Designing a nanobody against a bacterial plasmid stabilization protein

A site that mixes oily and charged side chains sets a binder two tasks: covering the nonpolar surface closely, and giving polar groups a partner or leaving them in water. The site considered here, on a bacterial plasmid stabilization protein, spreads that mixture over helices and a strand.

Target sequence: MYKAIFHKDAVKFYKRADTNLRKRINSAIEIILQNPRYHIHIKKLHGDLSNMYRYRLGDIRIIYEIHADIETIRIKVIEQRGSTYK

Starting nanobody: QVQLVESGGGVVQPGRSLRLSCAASGFTFDILMMGWYRQAPGKQRELVASIADVLDRINYADSVKGRFTISRDNSKNTMYLQMNSLKPEDTAVYYCATDVVVSLRGDNFSHWGQGTQVTVSS

Modelled complex:
């Protein structure tokens, strides 16, 4: 099972979120840590050399890297997508 | 440099309560994971409870579930362990621990306090 480290911006977003959003983010991170590559809401980003992935959480996305050699997921960004498109 | 200072230990009778505190200072980064370990004489150190700043994850050892409560005051970088219904087997040195790495098992810590003695005896 993977461990997580969080970029400061991801922590800031999480701490500003209301209780309901934090619960949804918690559930998503637990899914990522258990199986970071394969889930209906997970997509590998940009190129076959990239270790970057996206978890889709409604209008929020979680961007992370997989560092399999140290069994660690780096949570880089938690952000709200644009309202209609952006 | 990181400093963790435990307080609140003491000698109490069985069935009584104690509240341990752990104040953290000297960090240049967010503390994301804090926990309490204990070590009885002649025993291995064991995890008692842990709490994460994210994931809202709290873990307890089976031997303390329902009796102990871990909590955290992020505005003070202080963690607490409320220990109710104390038993002689809870006698140990209790250590505060912390890390920036979060695990679902609550068992990965890189910084440790000096310990505070808790003794439960008649």
């Amino acid at each position: 099972m993977y461990k997580a480290i969080f970029h400061k911006d991801a922590v800031k977003f999480y701490k500003r979120a209301d209780t309901n959003l934090r619960k949804r983010i918690n559930s998503a991170i637990e899914i990522i840590l258990q199986n970071p590559r394969y889930h209906i809401h997970i997509k590998k980003l940009h190129g076959d050399l990239s270790n970057m992935y996206r978890y889709r959480l409604g209008d929020i996305r979680i961007i992370y890297e997989i560092h399999a050699d140290i069994e660690t997921i780096r949570i880089k960004v938690i952000e709200q997508r644009g309202s209609t498109y952006k | 440099q990181v400093q963790l200072v435990e307080s609140g230990g003491g000698v109490v009778q069985p069935g009584r309560s104690l509240r341990l505190s752990c104040a953290a200072s000297g960090f240049t980064f967010d503390i994301l994971m804090m926990g309490w370990y204990r070590q009885a004489p002649g025993k291995q150190r064991e995890l008692v409870a842990s709490i994460a700043d994210v994931l809202d994850r709290i873990n307890y050892a089976d031997s303390v579930k329902g009796r102990f409560t871990i909590s955290r005051d992020n505005s003070k970088n202080t963690m607490y362990l409320q220990m109710n219904s104390l038993k002689p087997e809870d006698t140990a040195v209790y250590y505060c621990a912390t890390d920036v790495v979060v695990s679902l098992r609550g068992d990965n810590f890189s910084h440790w306090g000096q310990g505070t003695q808790v003794t439960v005896s008649s």

Residues are numbered sequentially along each chain, without an antibody numbering scheme. The target site comprises M1 and Y2 in a loop, K3 through F6 in a strand, and V11, Y14, K15, N26, I29, E30, L33 and Q34 in helices. Every substitution is in one of the binder's three recognition loops, CDR1 to CDR3, and is made on and compared with the best design so far. All structures and binding effects described here are computed predictions, not measurements.

Trial 1 makes V54->I in CDR2. The starting design has no reliable pose, so the valine's contacts are unknown. What is V54->I likely to do to binding?

Result: Likely enhance it, and the substitution is kept. I54 rests against target F6 and Y14. Isoleucine is one carbon larger than valine, which may let it better fill the space beside these aromatic rings.

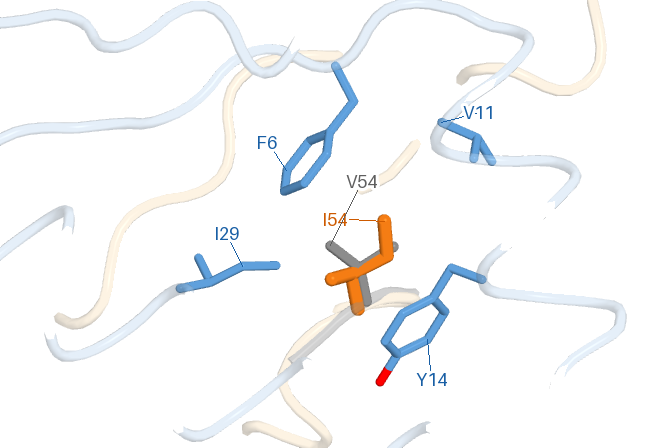
V54->I is shown with the old side chain in gray, the new one in orange, and target F6, V11, Y14 and I29 in blue. Each close-up shows one of several predicted models, with close polar atoms joined by dashes; some don't hold up in repeat predictions, and the text doesn't count them.

Trial 2 makes D53->L in CDR2, replacing an aspartate that forms a salt bridge with target K15. How would this change the interaction with the target?

Result: It is predicted to change little, so D53 stays. The leucine only grazes target Y14 and K15. The salt bridge apparently adds little, perhaps because pairing the charges barely repays the cost of taking water away from them.

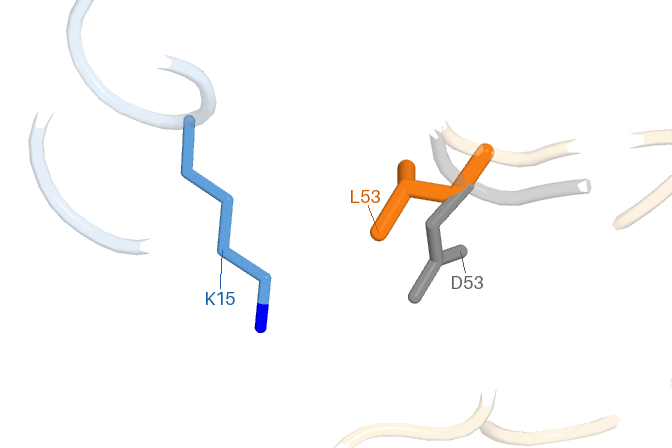
D53->L is shown beside target K15.

Trial 3 makes L55->W in CDR2. The leucine lies against target N26 and I29, while its backbone hydrogen-bonds to target Y14 and N26. Is the tryptophan version a better binder than the best design so far?

Result: No, it is predicted to be a far poorer one, and L55 stays. The variant has no dependable pose. A plausible reason is that the double ring is too bulky for the space against the helix.

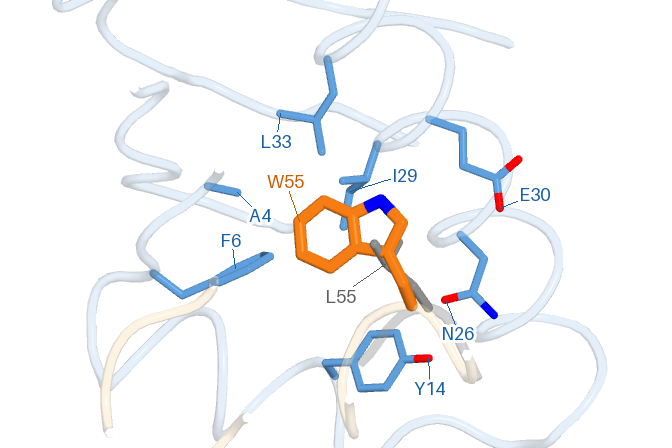
L55->W is laid onto the earlier design's pose, among target residues including F6, Y14, N26 and I29.

Trial 4 makes L32->Y in CDR1, where the leucine touches target F6 and V11. Can this variant be ordered without worrying about losing binding?

Result: No, predicted binding drops sharply, and L32 stays. No convincing complex emerges. Tyrosine's ring and polar hydroxyl probably fit this small nonpolar patch poorly.

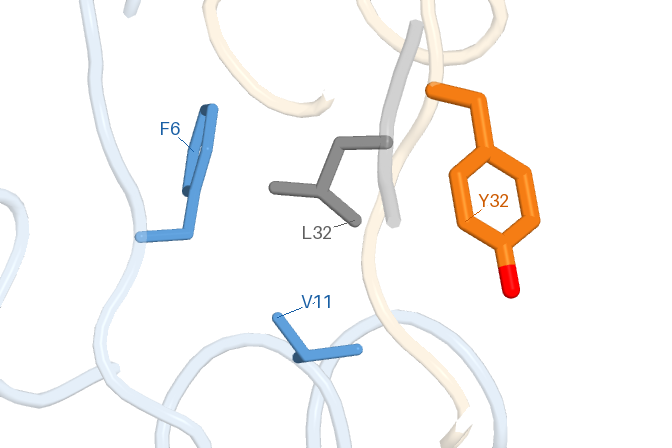
L32->Y is shown with target F6 and V11.

Trial 5 makes V101->A in CDR3. The valine contacts K3 and I5 on the target strand. What is this likely to do to binding?

Result: Likely enhance it, and A101 is carried forward. Alanine still touches target K3 but no longer reaches I5. Binder D99 gains a salt bridge with target K3, and binder L104 trades its contact with target M1 for one with Q34. The smaller side chain may let CDR3 settle more comfortably along the strand.

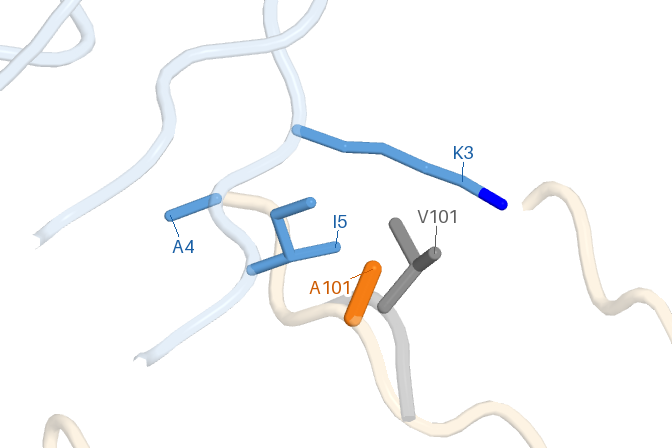
V101->A is shown with target K3, A4 and I5.

Trial 6 makes R57->G in CDR2, where the arginine forms a salt bridge with target E30. How would this change the interaction?

Result: It is predicted to weaken it, so R57 stays. Glycine makes no lasting contact with the target, and binder V102 also loses its packing against target F6. The missing charge pair is the likeliest cause, though a more flexible loop could contribute.

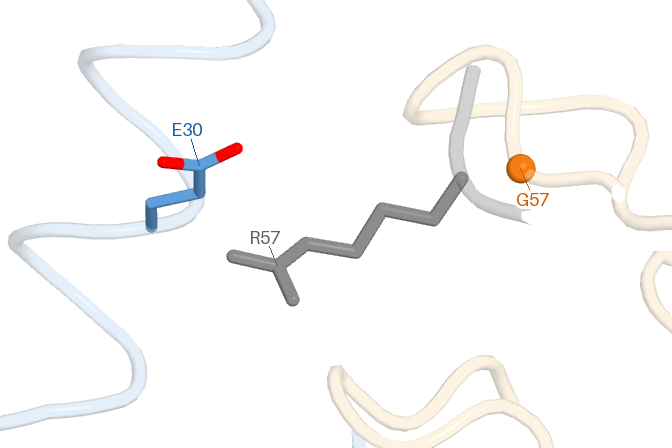
R57->G is shown beside target E30.

Trial 7 makes A101->L in CDR3, replacing the alanine that touches target K3. Is the leucine version a better binder than the best design so far?

Result: No, it is predicted to be poorer, and A101 stays. Leucine reaches both K3 and I5 on the target, but the salt bridge from binder D99 to target K3 disappears. Valine shows the same pattern, suggesting that bulk here costs the loop more than touching target I5 returns.

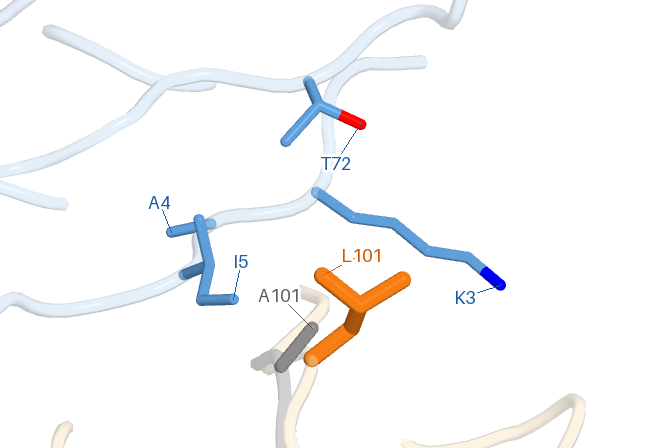
A101->L is shown with target K3, A4, I5 and T72.

Trial 8 makes L32->Y again, now in a binder carrying A101. The CDR1 leucine still sits against target F6 and V11. Can this version be ordered without risking binding?

Result: No, the predicted loss is again large, and L32 remains. Once more there is no reliable pose. The change in CDR3 does not rescue tyrosine, which suggests a local problem of fit.

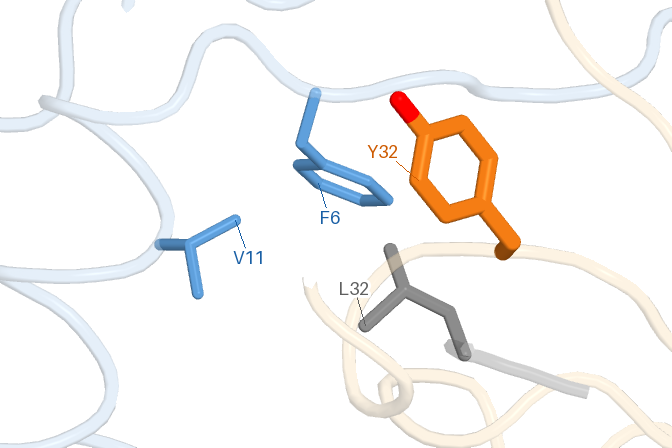
L32->Y is shown next to target F6 and V11.

Trial 9 makes L55->Q in CDR2. The leucine contacts target N26 and I29 and has backbone hydrogen bonds to target Y14 and N26. What is this likely to do to binding?

Result: Likely diminish it greatly, so L55 is retained. The variant cannot be placed on the target with confidence. Glutamine is close to leucine in size, so the probable trouble is its polar amide beside nonpolar target I29.

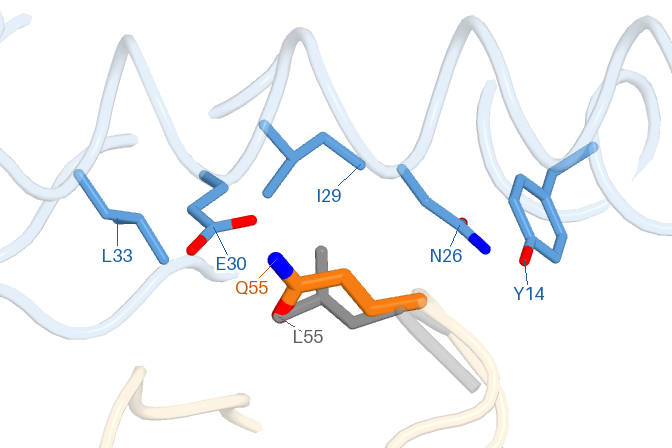
L55->Q is shown with target Y14, N26, I29, E30 and L33.

Trial 10 makes D56->P in CDR2, where the aspartate hydrogen-bonds to target N26. How would this change the interaction?

Result: It is expected to weaken it, and D56 stays. Proline only brushes target Y14 and N26. Binder L55 loses its backbone hydrogen bond to target N26, and binder R57 loses its salt bridge with target E30. New contacts, from binder I54 to target V11 and binder L104 to target M1, do not compensate. Besides removing a hydrogen-bonding group, proline probably reshapes the loop with its rigid ring.

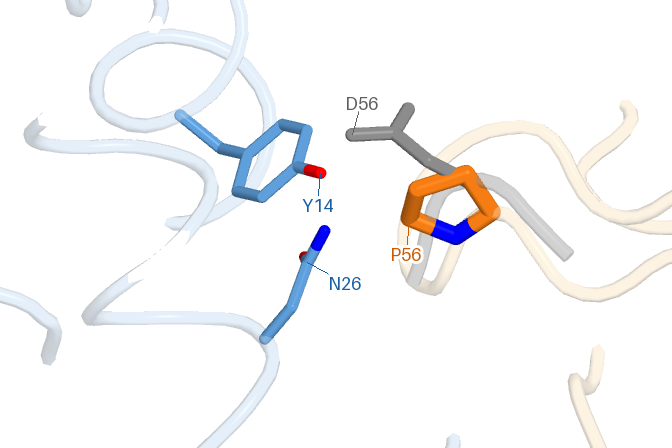
D56->P is shown with target Y14 and N26.

Trial 11 makes D56->L, replacing the same hydrogen-bond partner of target N26. Is this version a better binder than the best design so far?

Result: No, it is predicted to be poorer, so D56 remains. Leucine makes only glancing contact with target Y14 and N26, and binder S103 loses touch with target K3. Neither leucine nor proline has a side chain that can hydrogen-bond, which may explain why both fall short.

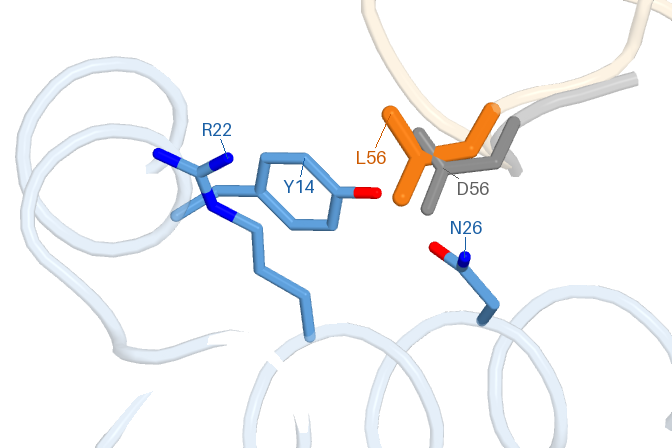
D56->L is shown with target Y14, R22 and N26.

Trial 12 makes R57->D in CDR2, reversing the charge of the residue paired with target E30. Can it be ordered without worrying about losing binding?

Result: No, predicted binding falls steeply, and R57 stays. There is no trustworthy pose to inspect. Aspartate presumably replaces attraction to target E30 with repulsion.

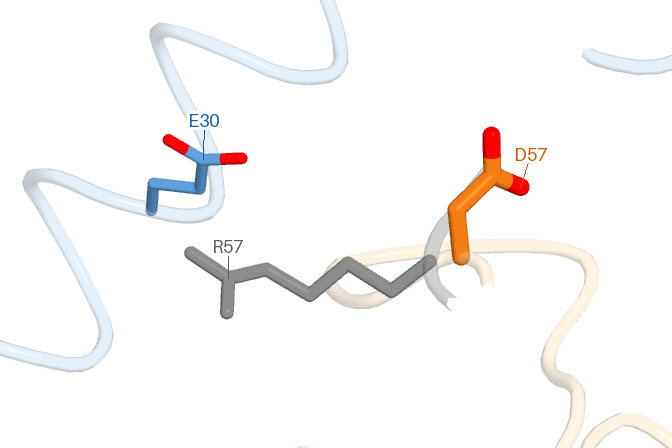
R57->D is laid onto the earlier design's pose beside target E30.

Trial 13 makes D53->I in CDR2, replacing the aspartate paired with target K15. What is this likely to do to binding?

Result: Likely enhance it, and I53 joins the best design so far. The isoleucine itself only skims target Y14. Elsewhere, binder D30 takes up a salt bridge with target K15 and binder D56 gains a hydrogen bond to target Y14, while binder D99 loses its bridge with target K3. The benefit therefore seems indirect. Isoleucine branches next to the backbone and may shape the loop in a way that leucine does not, but D53->L was tested without A101, so the comparison is imperfect.

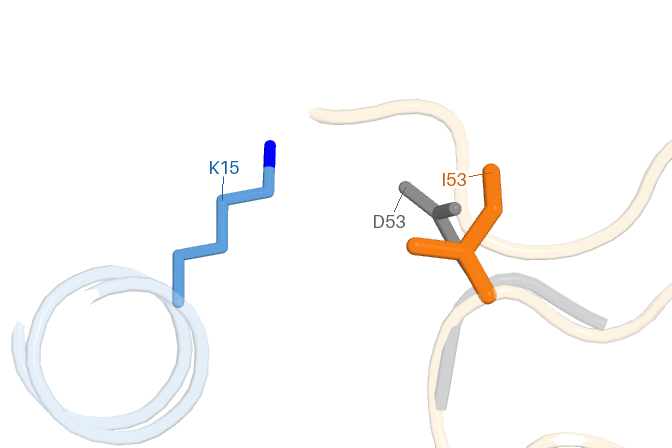
D53->I is shown beside target K15.

Trial 14 makes R57->S, putting a small polar residue in place of the CDR2 arginine that pairs with target E30. How would this change the interaction?

Result: It is predicted to weaken it greatly, so R57 is retained. Serine holds no stable contact with the target. Together with glycine and aspartate, this suggests that engaging target E30 takes a long, positive side chain. The contacts do not explain why this loss exceeds the one with glycine, which was tested in an earlier design.

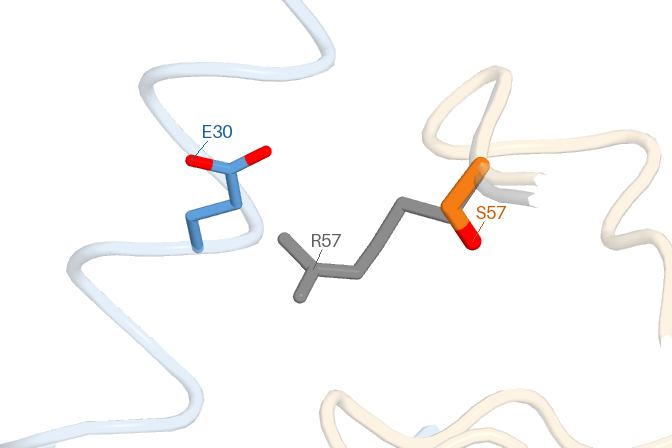
R57->S is shown with target E30.

Trial 15 makes L55->H in CDR2. The leucine still rests on target N26 and I29, its backbone hydrogen-bonded to target Y14 and N26. Is the histidine version a better binder than the best design so far?

Result: No, it is predicted to be much poorer, and L55 stays. No reliable pose is found. A flat, polar ring is probably a poor substitute for leucine's branched hydrocarbon.

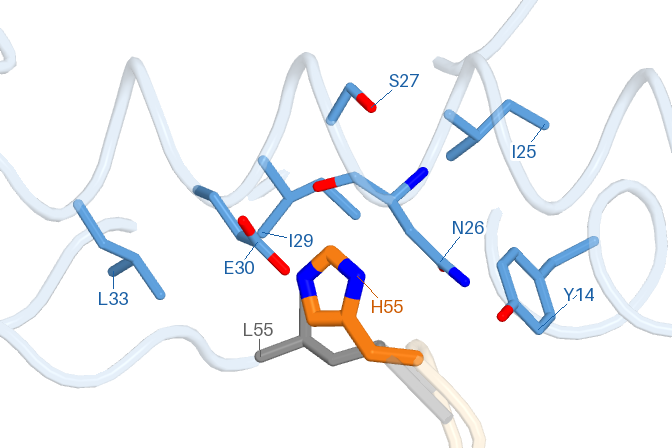
L55->H is laid onto the earlier design's pose, among target residues including Y14, N26, I29 and E30.

Trial 16 makes V102->I in CDR3. The valine touches target F6, and its backbone hydrogen-bonds to the backbone of target A4. Can this variant be ordered without risking binding?

Result: Yes, predicted binding holds steady, though with no clear gain V102 stays. Isoleucine keeps both contacts. Its similar branching probably preserves the backbone pairing, while the extra carbon adds little.

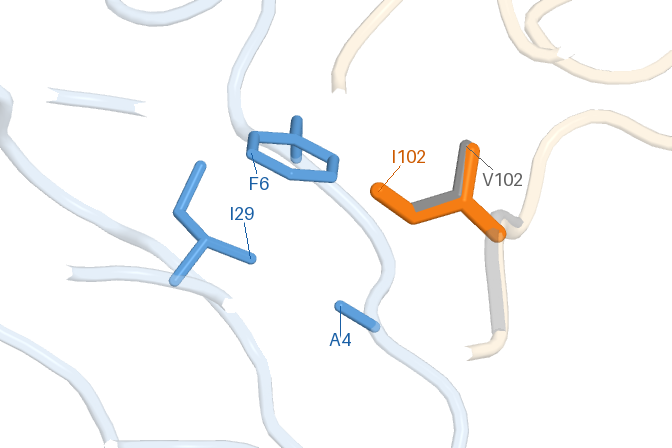
V102->I is shown with target A4, F6 and I29.

Trial 17 makes S103->N in CDR3, where the serine lies against target K3. What is this likely to do to binding?

Result: Likely enhance it, and N103 is kept. Asparagine lies against the same target lysine. Its larger polar side chain may fit more closely, but the contacts alone do not explain the gain.

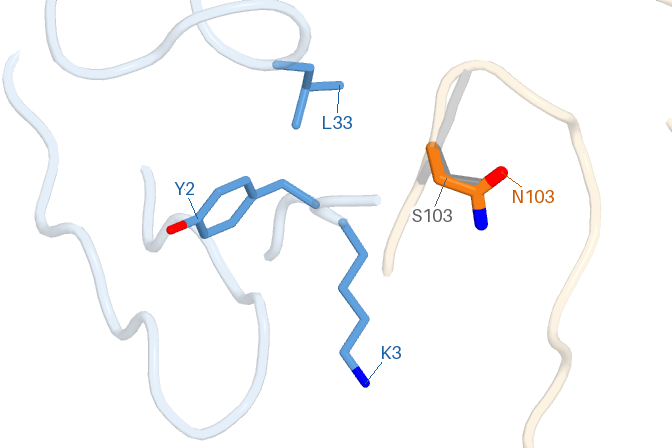
S103->N is shown with target Y2, K3 and L33.

Trial 18 makes L55->I in CDR2. The leucine contacts target N26 and I29, with backbone hydrogen bonds to target Y14 and N26. How would this exchange of isomers change the interaction?

Result: It is predicted to weaken it, so L55 stays. Isoleucine keeps the packing and the backbone bond to target N26, but loses the bond to target Y14. Moving the branch point may nudge the backbone out of position. The loss is milder than with tryptophan, glutamine or histidine, suggesting that size and nonpolar character matter most, and exact shape next.

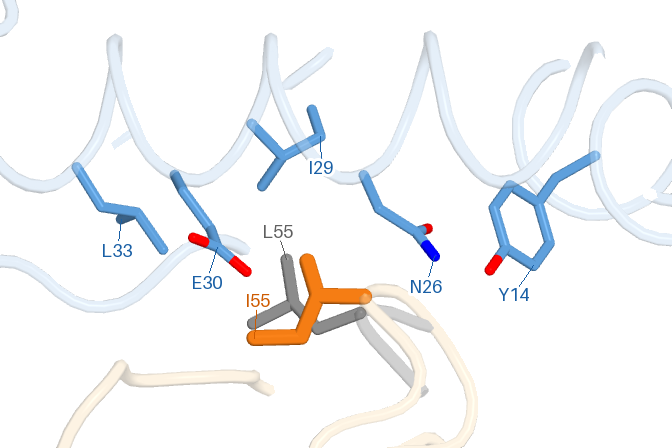
L55->I is shown with target Y14, N26, I29, E30 and L33.

The best design overall carries D53->I + V54->I + V101->A + S103->N. It is predicted to bind far better than the start, and its interface is modelled with confidence.

Final sequence: QVQLVESGGGVVQPGRSLRLSCAASGFTFDILMMGWYRQAPGKQRELVASIAIILDRINYADSVKGRFTISRDNSKNTMYLQMNSLKPEDTAVYYCATDVAVNLRGDNFSHWGQGTQVTVSS

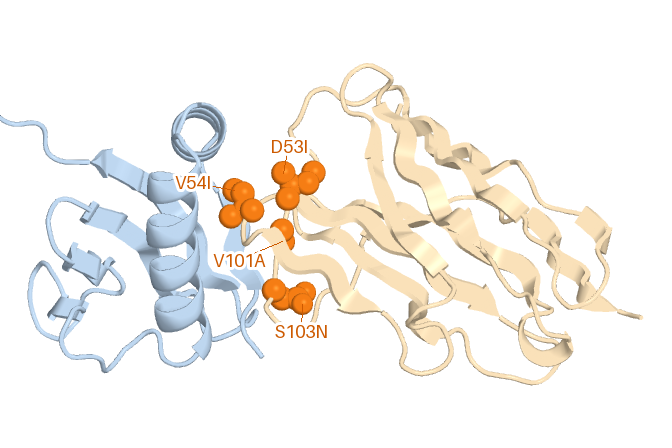
The final complex is shown with the target in pale blue, the binder in pale orange, and the side chains that differ from the start as orange spheres.

Against this target, the predictions favor branched hydrocarbon side chains over the nonpolar surface: binder L32 on target F6 and V11, binder I54 on target F6 and Y14, and binder L55 on target I29 and nearby N26. Polar partners surround them. Binder D56 and the backbone of L55 hydrogen-bond to target Y14 and N26, and binder R57 pairs with target E30. With isoleucine at binder position 53, binder D30 pairs with target K15.

In CDR3, the predictions favor a small alanine at 101 and asparagine at 103, both against target K3. Between them, either valine or isoleucine at 102 covers target F6 and pairs with the backbone of target A4. Binder L104 rests on target E30, L33 and Q34, and binder R105 on target M1, although these two, like D30, are untested by substitution.

The predictions argue most strongly against tyrosine at binder position 32, bulky or polar residues at 55, and serine or aspartate at 57. They also disfavor isoleucine at 55, proline or leucine at 56, glycine at 57, and valine or leucine at 101.